Designing a nanobody against a BamD-like protein

The target, a bacterial outer membrane lipoprotein BamD-like domain-containing protein, offers a largely helical surface where aromatic and aliphatic side chains lie among acids and bases. A binder must cover the greasy parts without leaving buried charges unpaired. Every structure and effect described here comes from computation, not measurement.

Target: MARSFGVIWLCLGLLALPACTDPARERFEAAEKALLEQKMESALAGYRSIPKEFPQSRYAPIALLRQGGLFGSFFRNYPAALEAYESLVFNYPRAAEAPQALLRQGEIHLLHFLDYAAAAEDLESIRRQFPRFAEMDEVLLLLAKAYGGMADPSRQVAALSELTERFPDFPRAAEGRWMLAYAYLAQGKFFEADREFRKLFYLVSDRKAITRARWGMAQALEGSGQLGAAVEQYEAIRNDWEDPAYVAEKIDRLKKRMKAR

Starting nanobody: EVQLVESGGGVVQPGGSLRLSCAASGFTFSSSDMSWVRQAPGKGPEWVSWINYEGDMMFYADSVKGRFTISRDNSKNTLYLQMNSLRPEDTALYYCARDAMFPEDFDPDYSSQGTLVTVSS

Folding the sequences together gives this model.
Amino acid sequence: MARSFGVIWLCLGLLALPACTDPARERFEAAEKALLEQKMESALAGYRSIPKEFPQSRYAPIALLRQGGLFGSFFRNYPAALEAYESLVFNYPRAAEAPQALLRQGEIHLLHFLDYAAAAEDLESIRRQFPRFAEMDEVLLLLAKAYGGMADPSRQVAALSELTERFPDFPRAAEGRWMLAYAYLAQGKFFEADREFRKLFYLVSDRKAITRARWGMAQALEGSGQLGAAVEQYEAIRNDWEDPAYVAEKIDRLKKRMKAR
Amino acid sequence: EVQLVESGGGVVQPGGSLRLSCAASGFTFSSSDMSWVRQAPGKGPEWVSWINYEGDMMFYADSVKGRFTISRDNSKNTLYLQMNSLRPEDTALYYCARDAMFPEDFDPDYSSQGTLVTVSS
Repeated sequence: MARSFGVIWLCLGLLALPACTDPARERFEAAEKALLEQKMESALAGYRSIPKEFPQSRYAPIALLRQGGLFGSFFRNYPAALEAYESLVFNYPRAAEAPQALLRQGEIHLLHFLDYAAAAEDLESIRRQFPRFAEMDEVLLLLAKAYGGMADPSRQVAALSELTERFPDFPRAAEGRWMLAYAYLAQGKFFEADREFRKLFYLVSDRKAITRARWGMAQALEGSGQLGAAVEQYEAIRNDWEDPAYVAEKIDRLKKRMKAR
Repeated sequence: EVQLVESGGGVVQPGGSLRLSCAASGFTFSSSDMSWVRQAPGKGPEWVSWINYEGDMMFYADSVKGRFTISRDNSKNTLYLQMNSLRPEDTALYYCARDAMFPEDFDPDYSSQGTLVTVSS
């Protein structure tokens, strides 16, 4: 039965007539109010009803994003969160909310399911379909973590290089640069690792971070065969390390290697 | 006093799986990066895998990529190595170690007996 056709309605200035009401918007605002009042189950019920009853409303993809957020953050129900985000992406692929849903999908796959391949696919979909997404910096960092979990250092380094070149001021850019330095170190690319640890040394200000950057430089120097320079770095941080005796023993082993060559 | 106790080794057929554990005490486990190192009979030590102290950054030797997964539980002071698709060349004594990215860093004072993995047909 077409209820909207029984009466012709008009919007008149500041006065709202029934024909100017939007039932999906009203349902959404009621759910938002319930959320602010910390009535999480009522808010969730409201959000779930919107895409079901008003699938063509602009509020439908917004409500699905809210559902995913409540399931993930408050209820810790990650399968239900994924279901909501997947429904958003499938039914509303061009909605403004779609790249955010893909990001949250990728994050859940990465952090809660440890499904690195699924996380990478979600995040690469953002790069393909939404190249101007405002949180591309976070996408690249999570991609690097996913590729790290997949033991794919080439793609990991590519994502981290793009992150550090395009988004040097990203608040978590230091985390990406640490990963890049260690990725080079693990591949035996000791000159590249040393270079990245030196950049970190001059970028960080926290004493613990400075000590760890010098440790990384020492490991890169050691790996490249520059044992004397490595010893200098280990000596510089020995008393700042949690276990100075461990560092002292490492220095002694390096000095023995220097004499043997 | 630093103690690292490995367990979970055994005899498996090629293609099999094992999960190694390393119980740590005597140091702040949650502040230390950790490694797995293995030593095959008659050979020198070989670095296998590394994980940072937070447990969110992991690296692997080329010989084990895609087959082995390192993890840690800082609340239990325990390091893990999940080994899948095992091959005869994985036969070795496996040790956990602090911060050992290089085979030369393997130090008996920071490891114990290790755990033996034998992969044979």

Numbering runs sequentially along each chain, not by an antibody scheme. Mutations always belong to the binder, and each step modifies the current lead, the best design so far.

Step 1. Problem: Should I expect D99A with Y110H to boost binding? Solution: No, expect little change, so the current lead stays. D99 rests against target W215, which alanine only grazes, and histidine loses Y110's faint contact with target Y246 and E249. Neither original side chain appears essential.

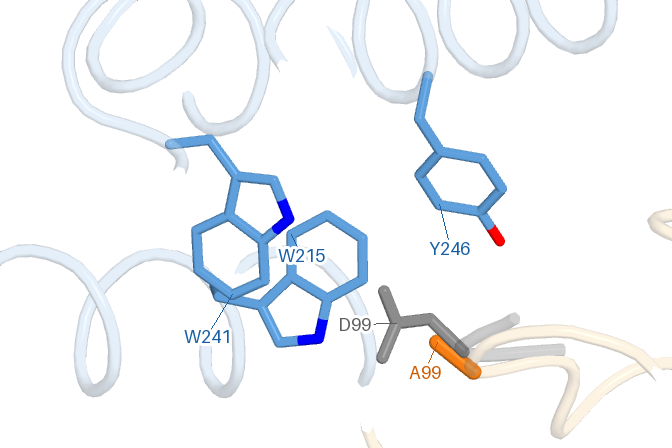
D99A beside target W215, W241 and Y246, with the old side chain gray, the new one orange and target residues blue. The close-ups each come from a single predicted structure, whose polar contacts are dashed; the text goes by what most predictions agree on, which may be fewer bonds.

Step 2. Problem: Do D33K and M57F push affinity up or down? Solution: Far down, by prediction, and both are dropped. D33 forms a salt bridge with target R212, while M57 lies against target M179 and Y182. The variant cannot be placed reliably. Lysine may repel the arginine, though the rigid phenylalanine could also contribute.

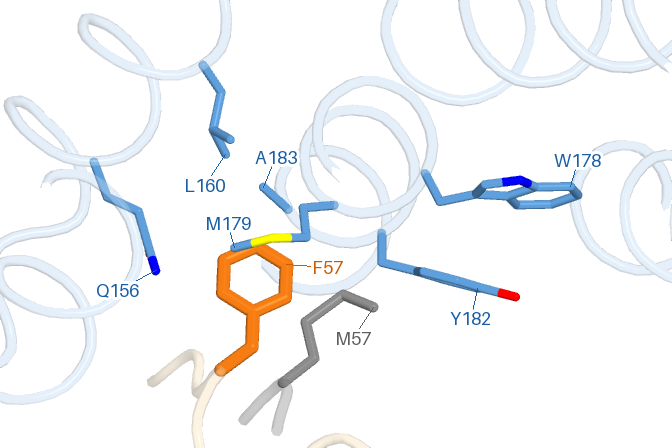
M57F near target W178, M179 and Y182.

Step 3. Problem: If the current lead acquires M58K and M101P, which way does binding move? Solution: Downward, most likely, so neither is kept. M58 only brushes the target, whereas M101 nestles against target L185 and A186. No dependable binding arrangement emerges, but proline plausibly removes hydrophobic contact and constrains the loop.

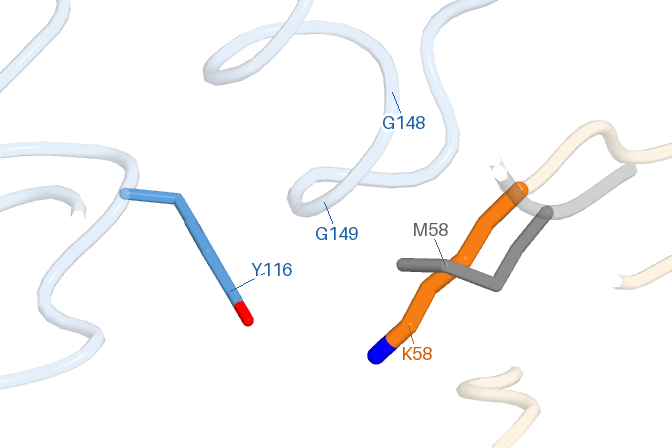
M58K near target Y116, G148 and G149.

Step 4. Problem: Does D99Y with D105E raise, lower or preserve binding? Solution: It raises predicted binding greatly, and this variant becomes the current lead. Where aspartate meets target W215, tyrosine also reaches W241 and Y246 and hydrogen-bonds to E242. E105 keeps the salt bridge to target K250, remains near acidic E222 and adds a hydrogen bond to Q219. Binder S32 replaces T28 in bonding to target E242. Filling the aromatic cluster probably helps, although the mutations are not tested separately.

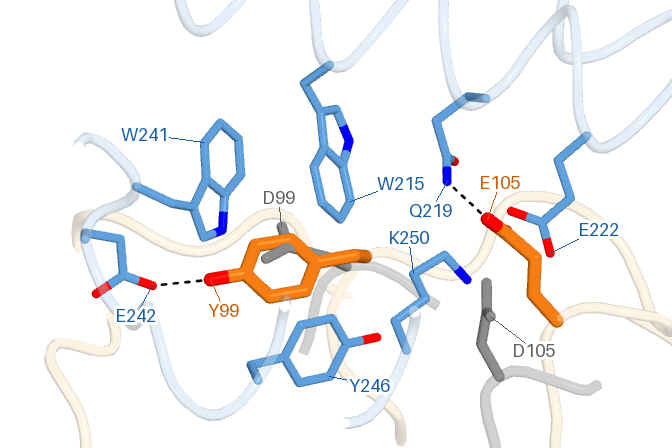
D99Y and D105E among target W215, Q219, W241, Y246 and K250.

Step 5. Problem: Should I expect S31R with D56E to strengthen binding? Solution: No, expect a decline; the current lead stands. Arginine keeps serine's contact with target E242 and adds a backbone hydrogen bond to R212, but approaches positive K208. Glutamate loses D56's salt bridge to target K145, while also escaping nearby E175. Poorer charge pairing overall may be responsible.

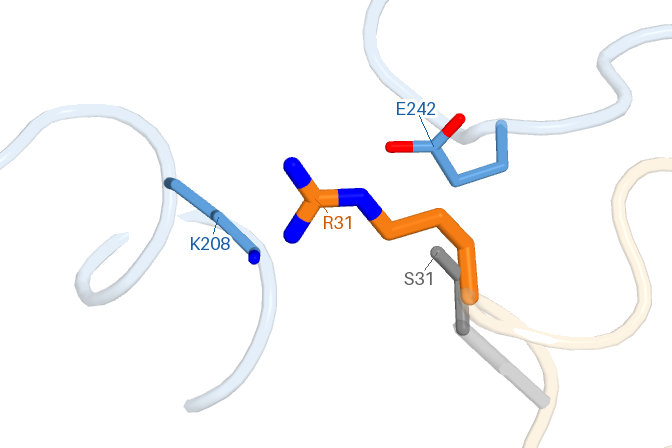
S31R beside target K208 and E242.

Step 6. Problem: Would you say F59Y and Y99K move affinity up or down? Solution: Sharply down, as computed, and they are discarded. F59 covers target Y182, A183 and A186, and Y99 sits in the aromatic cluster. The variant's placement is uncertain, but a hydroxyl and a charge may be costly to bury at these sites.

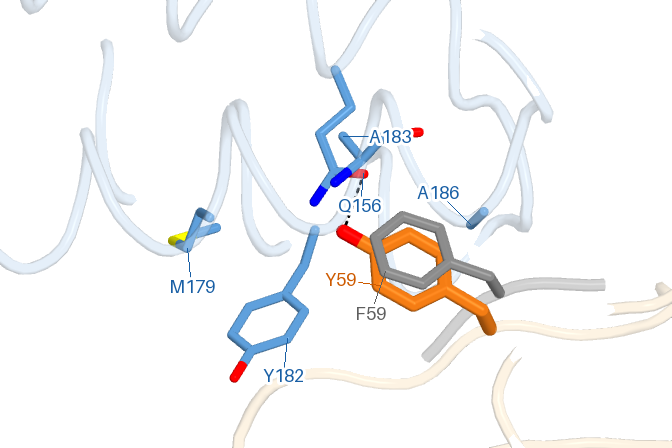
F59Y near target Y182, A183 and A186.

Step 7. Problem: Suppose the current lead takes on E105H and D107N: where does binding go? Solution: Upward, most likely, and both are carried forward. E105's links to target Q219 and K250 vanish, as does D107's contact with target R253, and neither replacement makes steady contact. Binder M101 gains a backbone hydrogen bond to target Q219, and binder F102 reaches target A186. Removing an acid beside target E222 may help, but binder E104 now approaches it, so the contacts explain the result only partly.

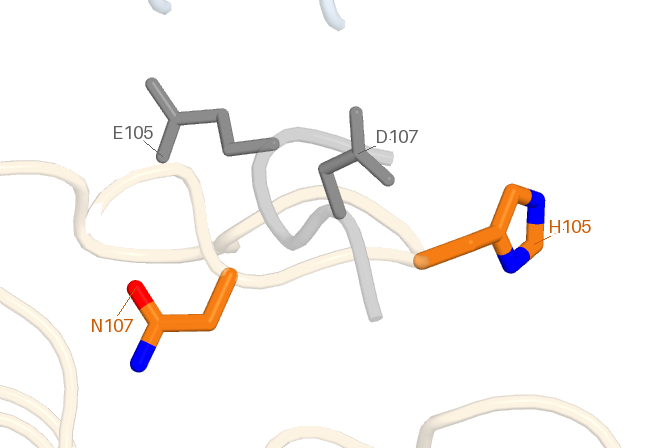
E105H and D107N, with the old binder laid onto the new pose and no target residue close enough to draw.

Step 8. Problem: Do M101T and P108N raise, lower or preserve binding? Solution: They lower modelled binding substantially and are rejected. Threonine, like methionine, touches target L185, A186 and Q219. Asparagine loses proline's packing against target Y246, and binder R98 loses its backbone hydrogen bond to that tyrosine. The loop may need proline's rigidity, methionine's reach, or both.

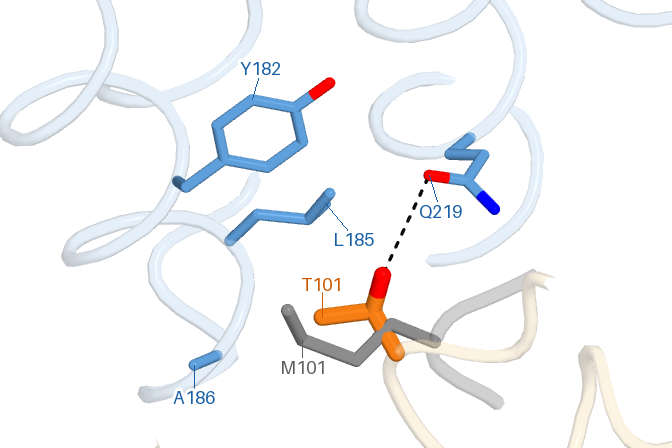
M101T near target L185, A186 and Q219.

Step 9. Problem: Is a boost in binding likely from M57Y with A100L? Solution: No, expect a steep decline, leaving the current lead unchanged. Tyrosine retains target M179 and Y182 but loses W178, perhaps because flexible methionine fits better. Leucine, like alanine, merely skims the target. Binder R98's bond to target Y246 also disappears, suggesting a disturbed loop.

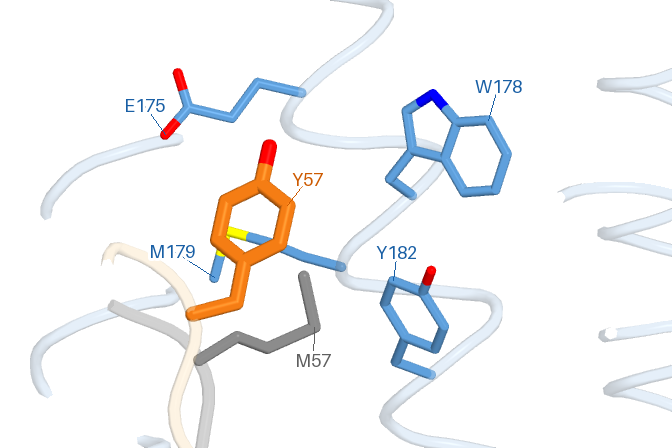
M57Y beside target W178, M179 and Y182.

Step 10. Problem: Do E104K and F106Q send affinity up or down? Solution: Neither direction, the prediction suggests, so they are not adopted. Lysine forfeits E104's salt bridges to target K250 and R257, and glutamine loosens F106's contact with target R253. Binder H105 may compensate by settling against target Q219 and E222 and making a backbone hydrogen bond to K250.

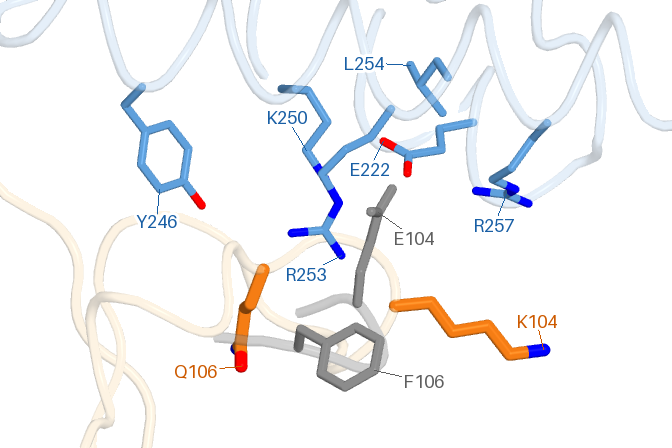
E104K and F106Q near target E222, K250, R253 and R257.

Step 11. Problem: With D33N and F59R added to the current lead, which way does binding move? Solution: Far downward, most likely, and neither stays. Asparagine removes the charge that pairs with target R212, while arginine puts a charge where phenylalanine covers target Y182, A183 and A186. Either could explain why no trustworthy complex results.

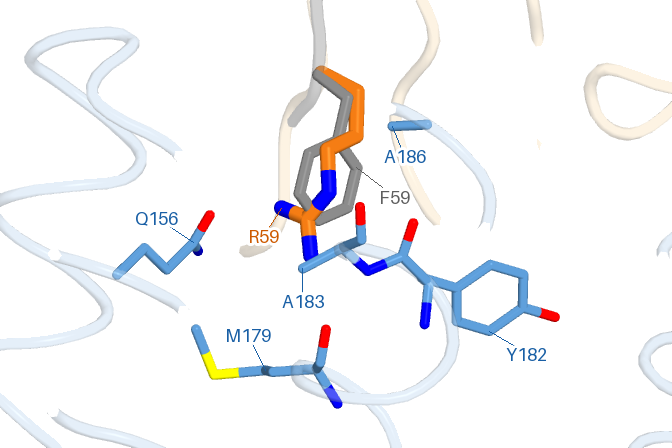
F59R, laid onto the earlier design's pose, near target Y182, A183 and A186.

Step 12. Problem: Does S31K with M101Y raise, lower or preserve binding? Solution: It lowers expected binding markedly and is set aside. S31 lies lightly against target K208, R212 and E242, where lysine risks repulsion from the bases. Tyrosine may be too broad for methionine's place on target L185 and A186. Without a reliable structure, both explanations remain tentative.

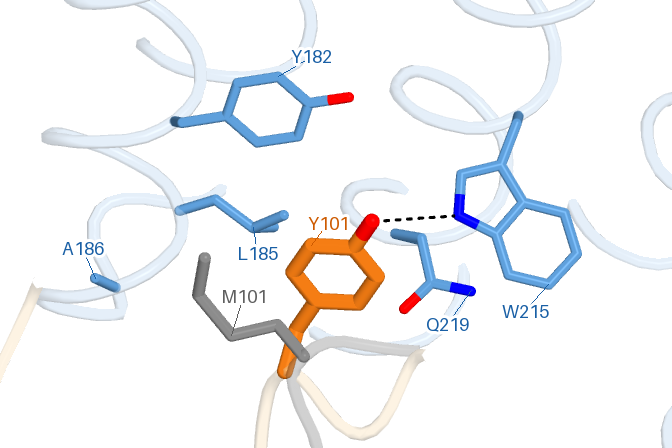
M101Y among target Y182, L185, A186 and Q219.

Step 13. Problem: Should I expect tighter binding from Y99D with N107D? Solution: No, expect a large decline; the current lead holds. Aspartate 99 still touches target W215 and Y246, hydrogen-bonding to the latter, but loses W241. Position 107 goes from no steady contact to grazing target R253. Binder S32 and M101 lose hydrogen bonds. Together with step 4, this suggests that tyrosine's ring matters.

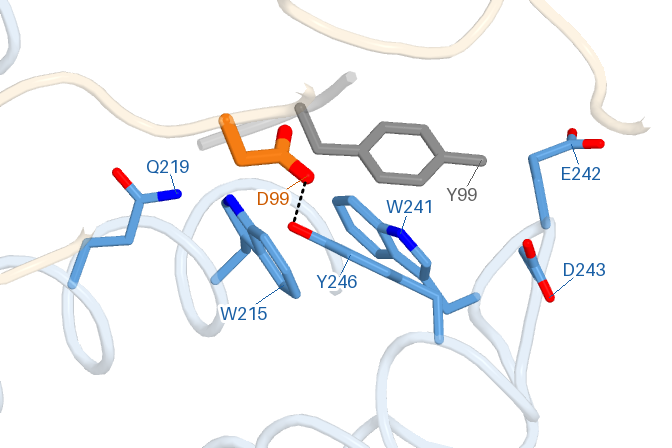
Y99D beside target W215, W241 and Y246.

Step 14. Problem: In your view, do F59Y and M101Y push affinity up or down? Solution: Well down, by prediction, so both are abandoned. Two nonpolar side chains flanking target A186 become larger and more polar, and the binder finds no convincing position. Crowding is plausible, though neither mutation is ever tested alone.

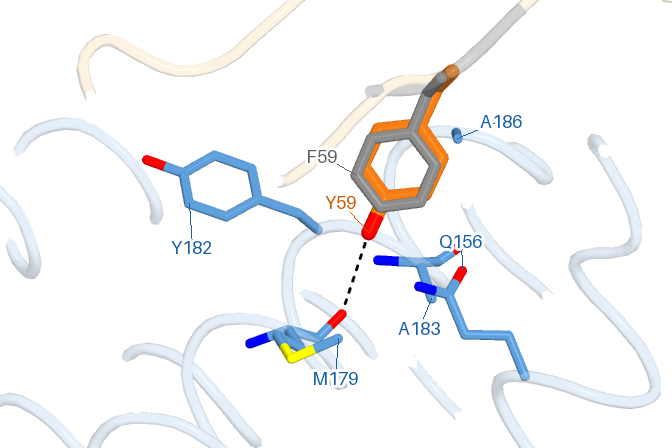
F59Y beside target M179, Y182, A183 and A186.

Step 15. Problem: If D33W and R98N enter the current lead, where does binding head? Solution: Steeply downward, most likely, and they are not retained. The salt bridges to target R212 and D243 both disappear. Tryptophan only brushes target Y182, asparagine makes no steady contact, and the binder shifts, suggesting that these charge pairs help orient it.

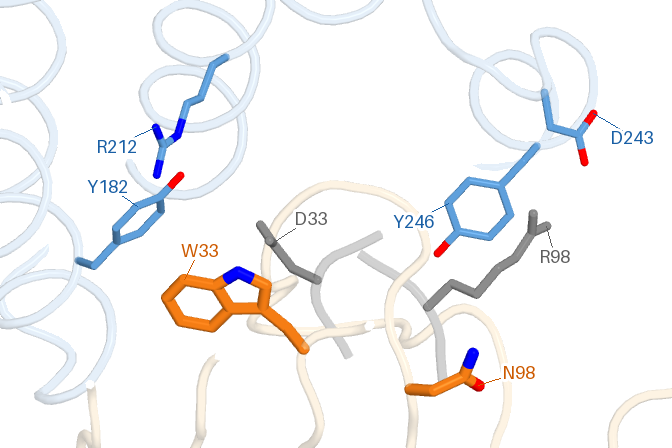
D33W and R98N near target Y182, R212, D243 and Y246.

The best design comes from step 7. It carries D99Y, D105H and D107N and is predicted to bind far better than the start, with moderate confidence in its modelled interface.

Final nanobody: EVQLVESGGGVVQPGGSLRLSCAASGFTFSSSDMSWVRQAPGKGPEWVSWINYEGDMMFYADSVKGRFTISRDNSKNTLYLQMNSLRPEDTALYYCARYAMFPEHFNPDYSSQGTLVTVSS

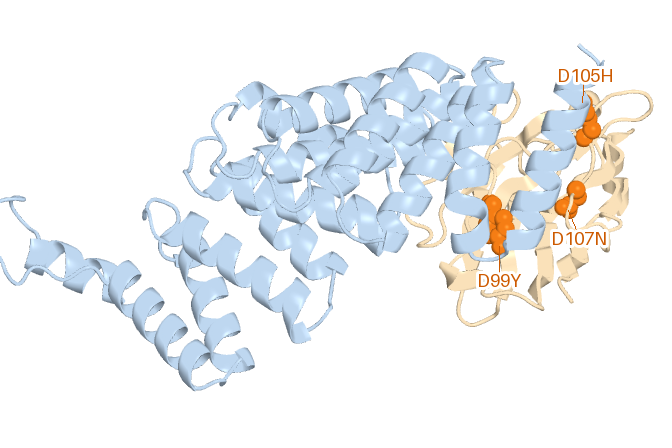
The final complex, with the target pale blue, the binder pale orange and side chains that differ from the start as orange spheres.

For this target, the predictions favor a hydrophobic core bordered by matched charges. They prefer tyrosine at binder position 99, against target W215, W241 and Y246, and nonpolar binder M57, F59, M101 and F102 along the target surface from W178 to F190. They also favor keeping binder D33 opposite target R212, binder R98 opposite target D243, and binder P108 against target Y246. Binder positions 104 to 107 seem more tolerant and need not be acidic. Because mutations come in pairs, individual cautions are inferences: avoid positive charge at binder 31 or 33, added bulk or polarity at 57, 59 and 101, and a charged side chain at 99.